# Substitutions in a nanobody against a C1q domain-containing protein

The surface this nanobody covered in the models was mostly loops, with parts of a few strands and a helical stretch near the target's N-terminus. Small nonpolar side chains lay among polar and charged ones. The target was a C1q domain-containing protein from Aphidomorpha, and the sequence used may be just one domain of it.

Target sequence: MYKTSVLWLCTLLWSVGLAVTPIPSRSPDKNNNVDCTGPIAFSSTGSTSVHSTGLVAFKQNVVNLAVTWDREVGVFTCACSGLYQFSFSGSTEENTRLMLKKRLNNGKQWTPIIATKPGGGSASILLEVESGDQVAVHLDGNSKKFNTRHEQGIEVTSFSGYRIAKS

Starting nanobody: EVQLVESGGGLVQTGGSLRLSCTASGSISSFPYIGWYRQVPGTQYELVAGILSDGITSYEDSVKGRFTISRDNAKNTLYLQMNSLKPEDTGMYYCAGINRGRKKLSWGQGTQVTVSS

Predicted complex (target, then binder):
Amino acid sequence: MYKTSVLWLCTLLWSVGLAVTPIPSRSPDKNNNVDCTGPIAFSSTGSTSVHSTGLVAFKQNVVNLAVTWDREVGVFTCACSGLYQFSFSGSTEENTRLMLKKRLNNGKQWTPIIATKPGGGSASILLEVESGDQVAVHLDGNSKKFNTRHEQGIEVTSFSGYRIAKS
Amino acid sequence: EVQLVESGGGLVQTGGSLRLSCTASGSISSFPYIGWYRQVPGTQYELVAGILSDGITSYEDSVKGRFTISRDNAKNTLYLQMNSLKPEDTGMYYCAGINRGRKKLSWGQGTQVTVSS
């Protein structure tokens, strides 16, 4: 696994005290302040499972510069308010579709924002997102299974987001 | 402003266990997402385990089956039970969560976990 290789290498370098390390992409403020000046972006591919609520989980991160993107729960939780672009794609069964939903920071319900056609597809949208708000992809329909098989090992399911502007 | 304070780190032998605690100065139930992160020096933080306000949990692949995240709202405390520890689990462990409002990502000061051979 790529993470295991990187972790092993960093552990080795730490043991010998030499700084041959990956360039860090983001460091949090140790005094409980959040520095929202750097890039905020995530991108994940692949799906093997859907939570019982329809929430889609993802196999792996391609980019994770958003500390609060959790691919396994399938939720982006906004730390830094701003204008974000979100994009998602996938293939689904013919009577189901993918749907981007938003949940307010003190809300309990997911509000649908945009969806693919039945059978899948892709969509992109700009959203104003406040700190604590959540954005996620849900599978909408009677079946909770993706029709995701790819023949060449290339993933067809993805979700990404990035902040265009601070608010 | 909610402060997070980690505790429970230490030196432990391979195969041992530790339980990390993260105590919030306010209501931990107000975090829509909170989790444990660890840092290998010179790299970005990596998510170890996370929990949503509605109870859905996640784990980094290398800790699945060995670590358990949990939350006690009455005590305003997030826990990470770490079993079957390995030297590669060595690092500084932080709890971090999303507060409401702008620039409300809260981080603790961290607790060191060191796993010896």

All structures and outcomes here were computed, with each substitution judged from a predicted interface and none measured. Residues are numbered sequentially along each chain, not by an antibody scheme.

At the start, the binder's CDR1 and CDR2 met the target around Asp70, Glu72, Val73 and Thr77. CDR3 reached toward the target's Val34 and Ala79, while the framework lay against its Pro28 and Val67. Each trial changed the running best, initially this starting design.

Trial 1. With K103F in CDR3, the binder's predicted engagement with the target was greatly impaired. Its Lys103 had only grazed the target's Ala79. The phenylalanine rested against the target's Ser81 and Ser131, and the binder's Arg102 gained a backbone hydrogen bond to Ser131. These additions do not explain the decline, though an aromatic ring may be a poor replacement for a charge on such a polar patch.

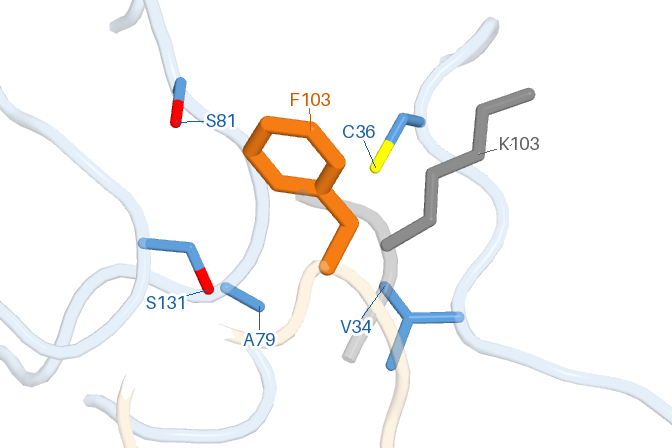
K103F near the target's Ala79, Ser81 and Ser131, with the old side chain in gray, the new one in orange and target residues in blue. Dashes in these pictures mark polar contacts in a single prediction; the description keeps to bonds found in a majority of the models.

Trial 2. The L105Y change in CDR3 decreased the binder's predicted affinity. Leucine had packed against the target's Val34 and Val67, and tyrosine also reached Pro28 and Thr68. The framework contacts rearranged, however: the binder's Tyr45 traded the target's Pro28 for Ser27 and Lys30, its Tyr37 lost a hydrogen bond to the target's Val67 backbone, and its Leu47 left the target's Asp70. The ring was probably too bulky to fit without disturbing its neighbors.

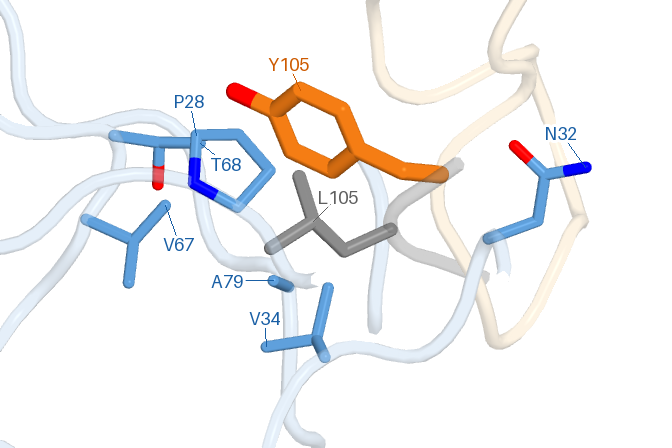
L105Y with the target's Pro28, Val34, Val67 and Thr68.

Trial 3. In the L105M variant, modelled recognition of the target was about equal to that of the running best. Methionine kept the contact with the target's Val67 and exchanged Val34 for Thr68. A flexible, nonpolar side chain of about leucine's size seemed to serve equally well, but with no clear gain, leucine stayed.

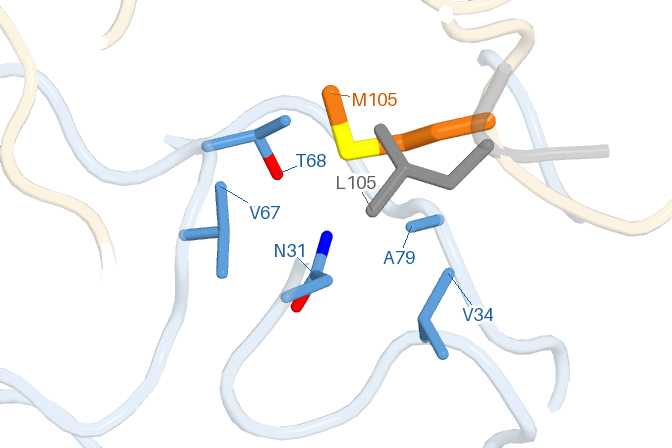
L105M with the target's Val34, Val67 and Thr68.

Trial 4. Following L105A, the binder was predicted to bind more weakly. Alanine still touched the target's Val34 but no longer reached Val67. A lone methyl group probably left empty some of the nonpolar space that leucine and methionine could fill.

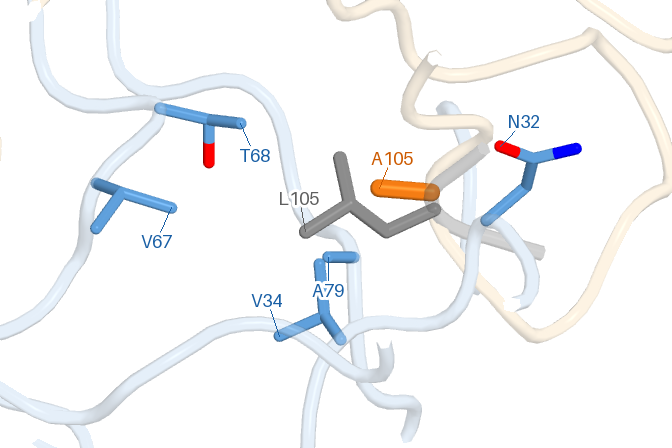
L105A beside the target's Val34 and Val67.

Trial 5. When the binder took on L52R in CDR2, its expected engagement fell sharply. Leu52 had lain against the target's Val73 and Val75, whereas the arginine variant had no reliable placement on the target. A long, charged side chain probably suited those valines poorly, and the target's nearby Arg103 may have repelled it.

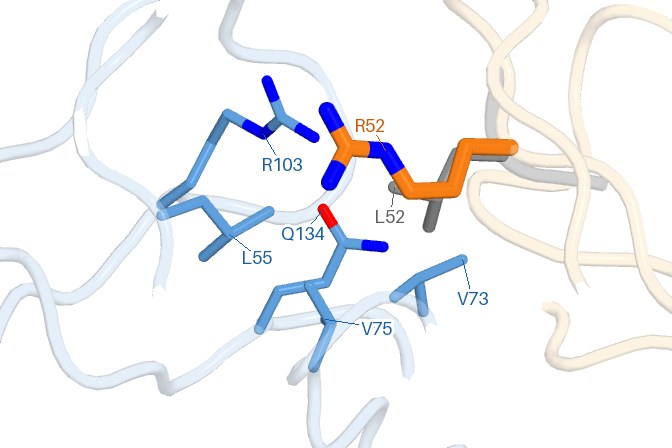
L52R near the target's Val73, Val75 and Arg103, with the two designs superimposed.

Trial 6. Back in CDR3, L105S greatly decreased the computed affinity. The variant could not be positioned with confidence, so there were no new contacts to compare with leucine's. Serine is nearly as small as alanine and adds a hydroxyl, which suggests that polarity beside the target's Val34 and Val67 compounded the loss of packing.

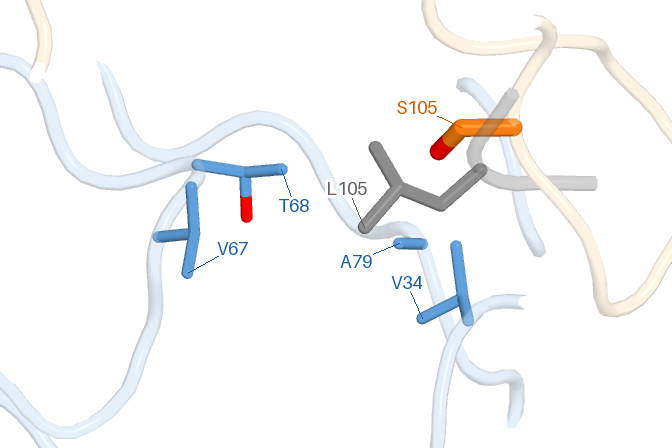
L105S near the target's Val34, Val67 and Thr68.

Trial 7. In the R102H variant, predicted recognition improved over the running best. The binder's Arg102, in CDR3, had made no consistent contact with the target, and histidine only brushed the target's Ser131. The contacts therefore do not explain the gain, although a shorter, mostly uncharged side chain might have helped the loop settle. R102H was carried forward.

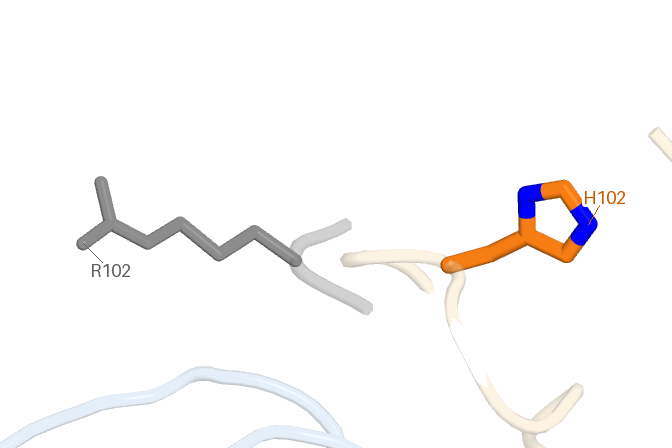
R102H with the two designs superimposed and no target residue close enough to be drawn.

Trial 8. After S58H in CDR2, modelled binding was much weaker. The binder's Ser58 had formed a hydrogen bond to the target's Asp70 and packed against Glu72. With histidine, no dependable arrangement of the complex emerged. Histidine can also donate a hydrogen bond, but its ring was probably too large for the space serine occupied.

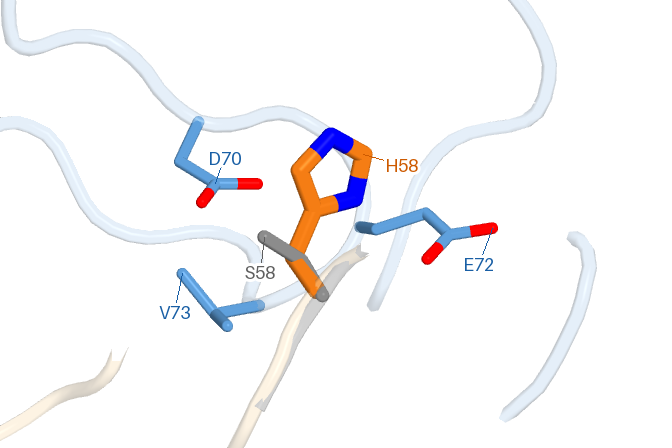
S58H beside the target's Asp70, Glu72 and Val73, with the two designs superimposed.

Trial 9. With I56V, also in CDR2, the binder's expected engagement was impaired. Both isoleucine and valine packed against the target's His51 and Val73, so no lost partner accounts for the result. Valine is one carbon smaller and may simply have covered those residues less fully.

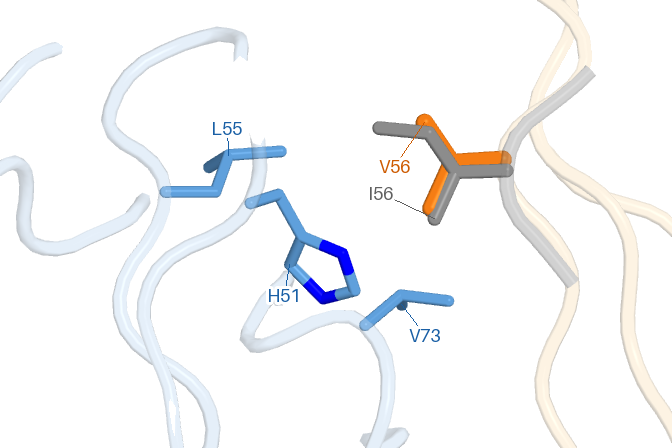
I56V with the target's His51, Leu55 and Val73.

Trial 10. The S58R change greatly decreased the binder's predicted affinity. Arginine formed a salt bridge with the target's Asp70 in place of serine's hydrogen bond, but the binder shifted on the target. Its Tyr59 lost a backbone hydrogen bond to the target's Glu72, and its Tyr45 and Leu47 came away from the target's Pro28 and Asp70, respectively. A complementary charge apparently could not make up for the extra bulk.

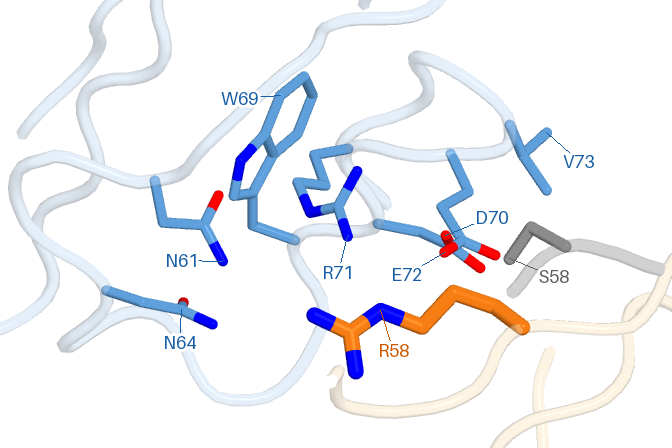
S58R with the target's Asp70, Arg71 and Glu72.

Trial 11. In the I98Q variant, computed recognition was far poorer than in the running best. The binder's Ile98, in CDR3, had packed against the target's Thr68, Thr77 and Ala79, and glutamine left the binding geometry uncertain. The methyl groups of those target residues offer a small nonpolar patch, where an amide would probably struggle to satisfy its hydrogen bonds.

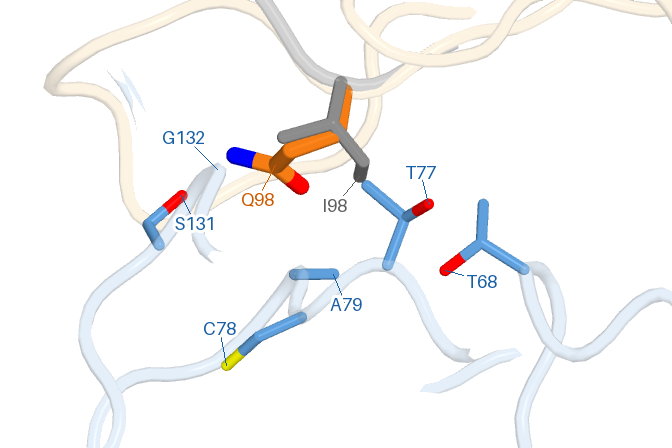
I98Q near the target's Thr68, Thr77 and Ala79, with the two designs superimposed.

Trial 12. Following I98V, the binder was predicted to bind more strongly. Valine kept the target's Thr77 and Ala79 but gave up Thr68. Elsewhere, the binder's Tyr45 gained a backbone hydrogen bond to the target's Ser27 and packing against Lys30, while the binder's Leu105 reached the target's Asn33. Its Tyr45 and Trp107 both left the target's Pro28. A smaller side chain that was still nonpolar may have let the binder seat more comfortably. I98V joined R102H in the running best.

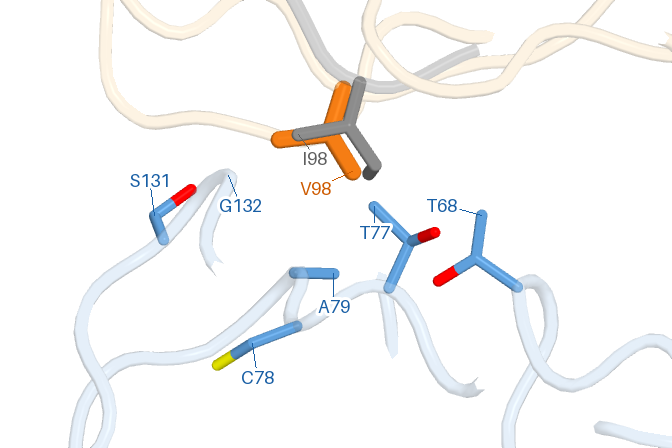
I98V with the target's Thr68, Thr77 and Ala79.

Trial 13. When the binder took on Y33G in CDR1, its modelled engagement was severely impaired. Tyr33 had packed against the target's Thr68, Asp70 and Thr77 and formed a hydrogen bond to Asp70. Glycine merely grazed the target's Gln134. The binder shifted, its Tyr45 losing the target's Ser27 and Lys30 and its Leu52 losing the target's Val73, despite new packing elsewhere. Removing the side chain probably took away a central support.

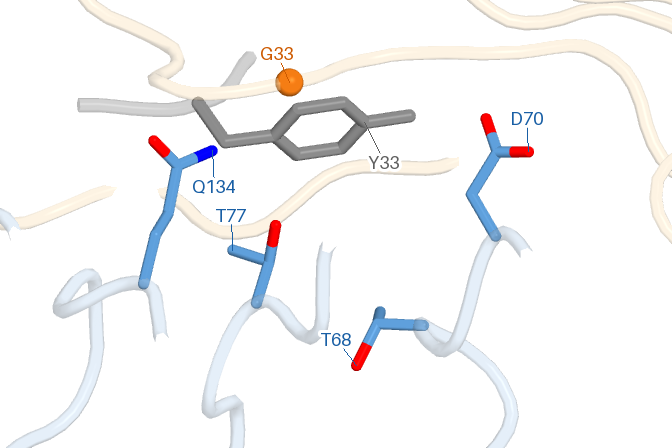
Y33G with the target's Thr68, Asp70, Thr77 and Gln134.

Trial 14. The T57N change in CDR2 left the predicted affinity essentially unaltered. Threonine and asparagine each made only glancing contact with the target's Val73, which suggests that this side chain contributed little to the interface. Threonine was retained.

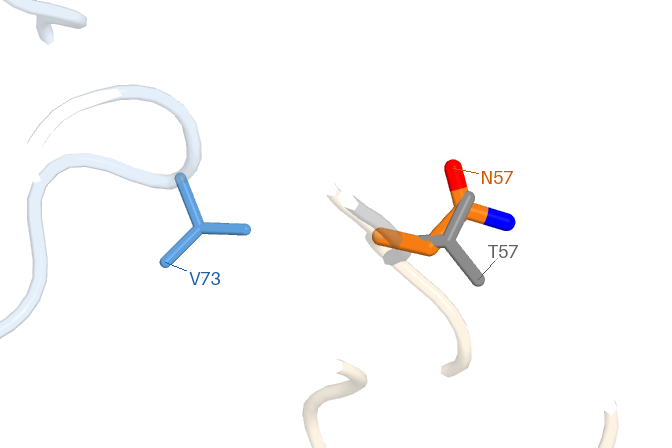
T57N beside the target's Val73.

Trial 15. In the S58D variant, expected recognition was much poorer than in the running best, and no trustworthy placement was found. Aspartate replaced serine's hydrogen bond donor with a negative charge beside the target's Asp70 and Glu72, so repulsion is a plausible cause. Together with histidine and arginine, it pointed to a site that needs a small, neutral donor.

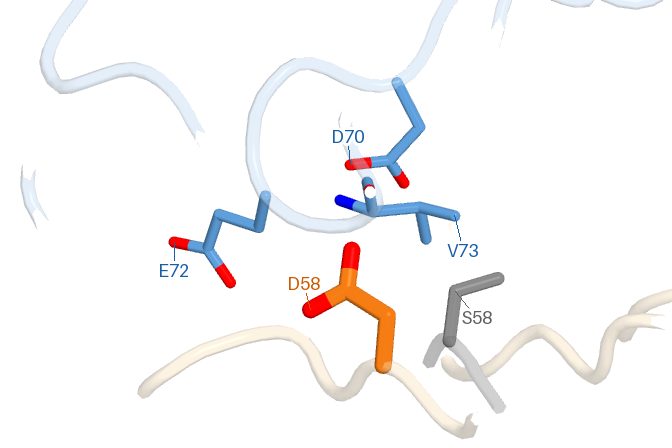
S58D near the target's Asp70, Glu72 and Val73.

Trial 16. Following Y33F, the binder was predicted to bind about as strongly as before. Phenylalanine lost the hydrogen bond to the target's Asp70 but kept the packing against Thr68, Asp70 and Thr77. Some contacts made by the binder's Tyr45, Leu52 and Ser58 also lapsed, without evident cost. Set beside the glycine result, this suggests that the ring mattered more than its hydroxyl. Tyrosine stayed.

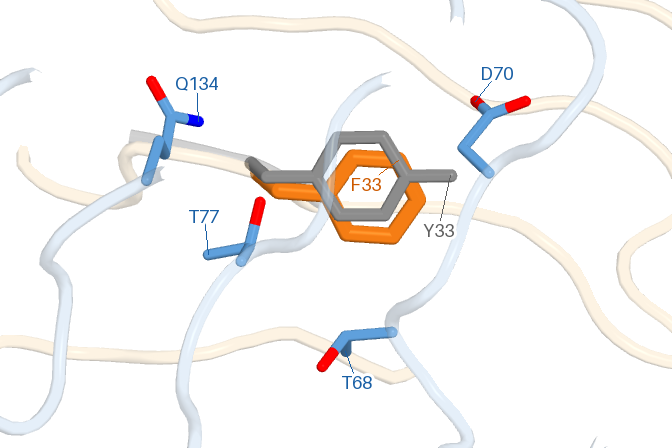
Y33F with the target's Thr68, Asp70 and Thr77, and the two designs superimposed.

Trial 17. With R100T in CDR3, the binder's computed engagement was roughly preserved. Arginine and threonine both packed against the target's Asn105, so neither length nor positive charge appeared necessary here. The substitution was not carried forward.

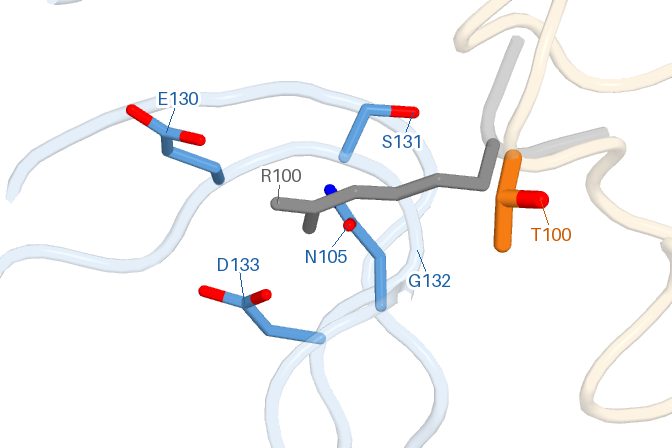
R100T with the target's Asn105, Glu130 and Ser131.

The best design overall carried R102H and I98V. Its predicted binding was far better than that of the starting nanobody, and its interface was modelled with confidence.

Final nanobody: EVQLVESGGGLVQTGGSLRLSCTASGSISSFPYIGWYRQVPGTQYELVAGILSDGITSYEDSVKGRFTISRDNAKNTLYLQMNSLKPEDTGMYYCAGVNRGHKKLSWGQGTQVTVSS

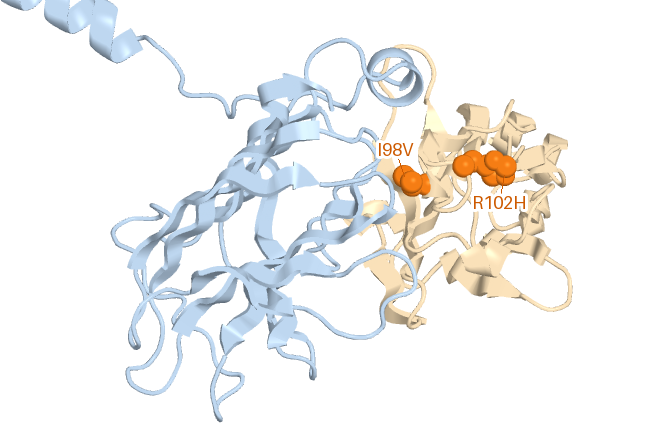
The final complex, with the target in pale blue, the binder in pale orange and the side chains at binder positions 98 and 102 as orange spheres.

For this target, the predictions favored nonpolar side chains sized closely to their sites. The binder did best with valine at 98 against the target's Thr77 and Ala79, and with leucine or methionine at 105 against the target's Val67. Leucine at binder position 52 and isoleucine at 56 suited the patch around the target's Val73. Near the target's acidic Asp70 and Glu72, the models favored an aromatic ring at binder position 33 and serine at 58.

In CDR3, the predictions preferred histidine to arginine at 102, for unclear reasons, and lysine to phenylalanine at 103. That lysine formed a salt bridge with the target's Glu130 in the final model. Binder positions 57 and 100 each tolerated the one alternative tried. Other contacts went untested, including the salt bridges from the binder's Asp54 and Lys64 to the target's Arg103 and Glu72, and the packing of the binder's Tyr37 and Trp107 against the target's Val67.

The predictions argued against polar or charged side chains at binder positions 52, 98 and 105, against trimming 33, 56 or 105, and against added bulk or charge at 58 or an aromatic ring at 105. Extra contacts at one position were a poor guide when the rest of the interface had to move to accommodate them.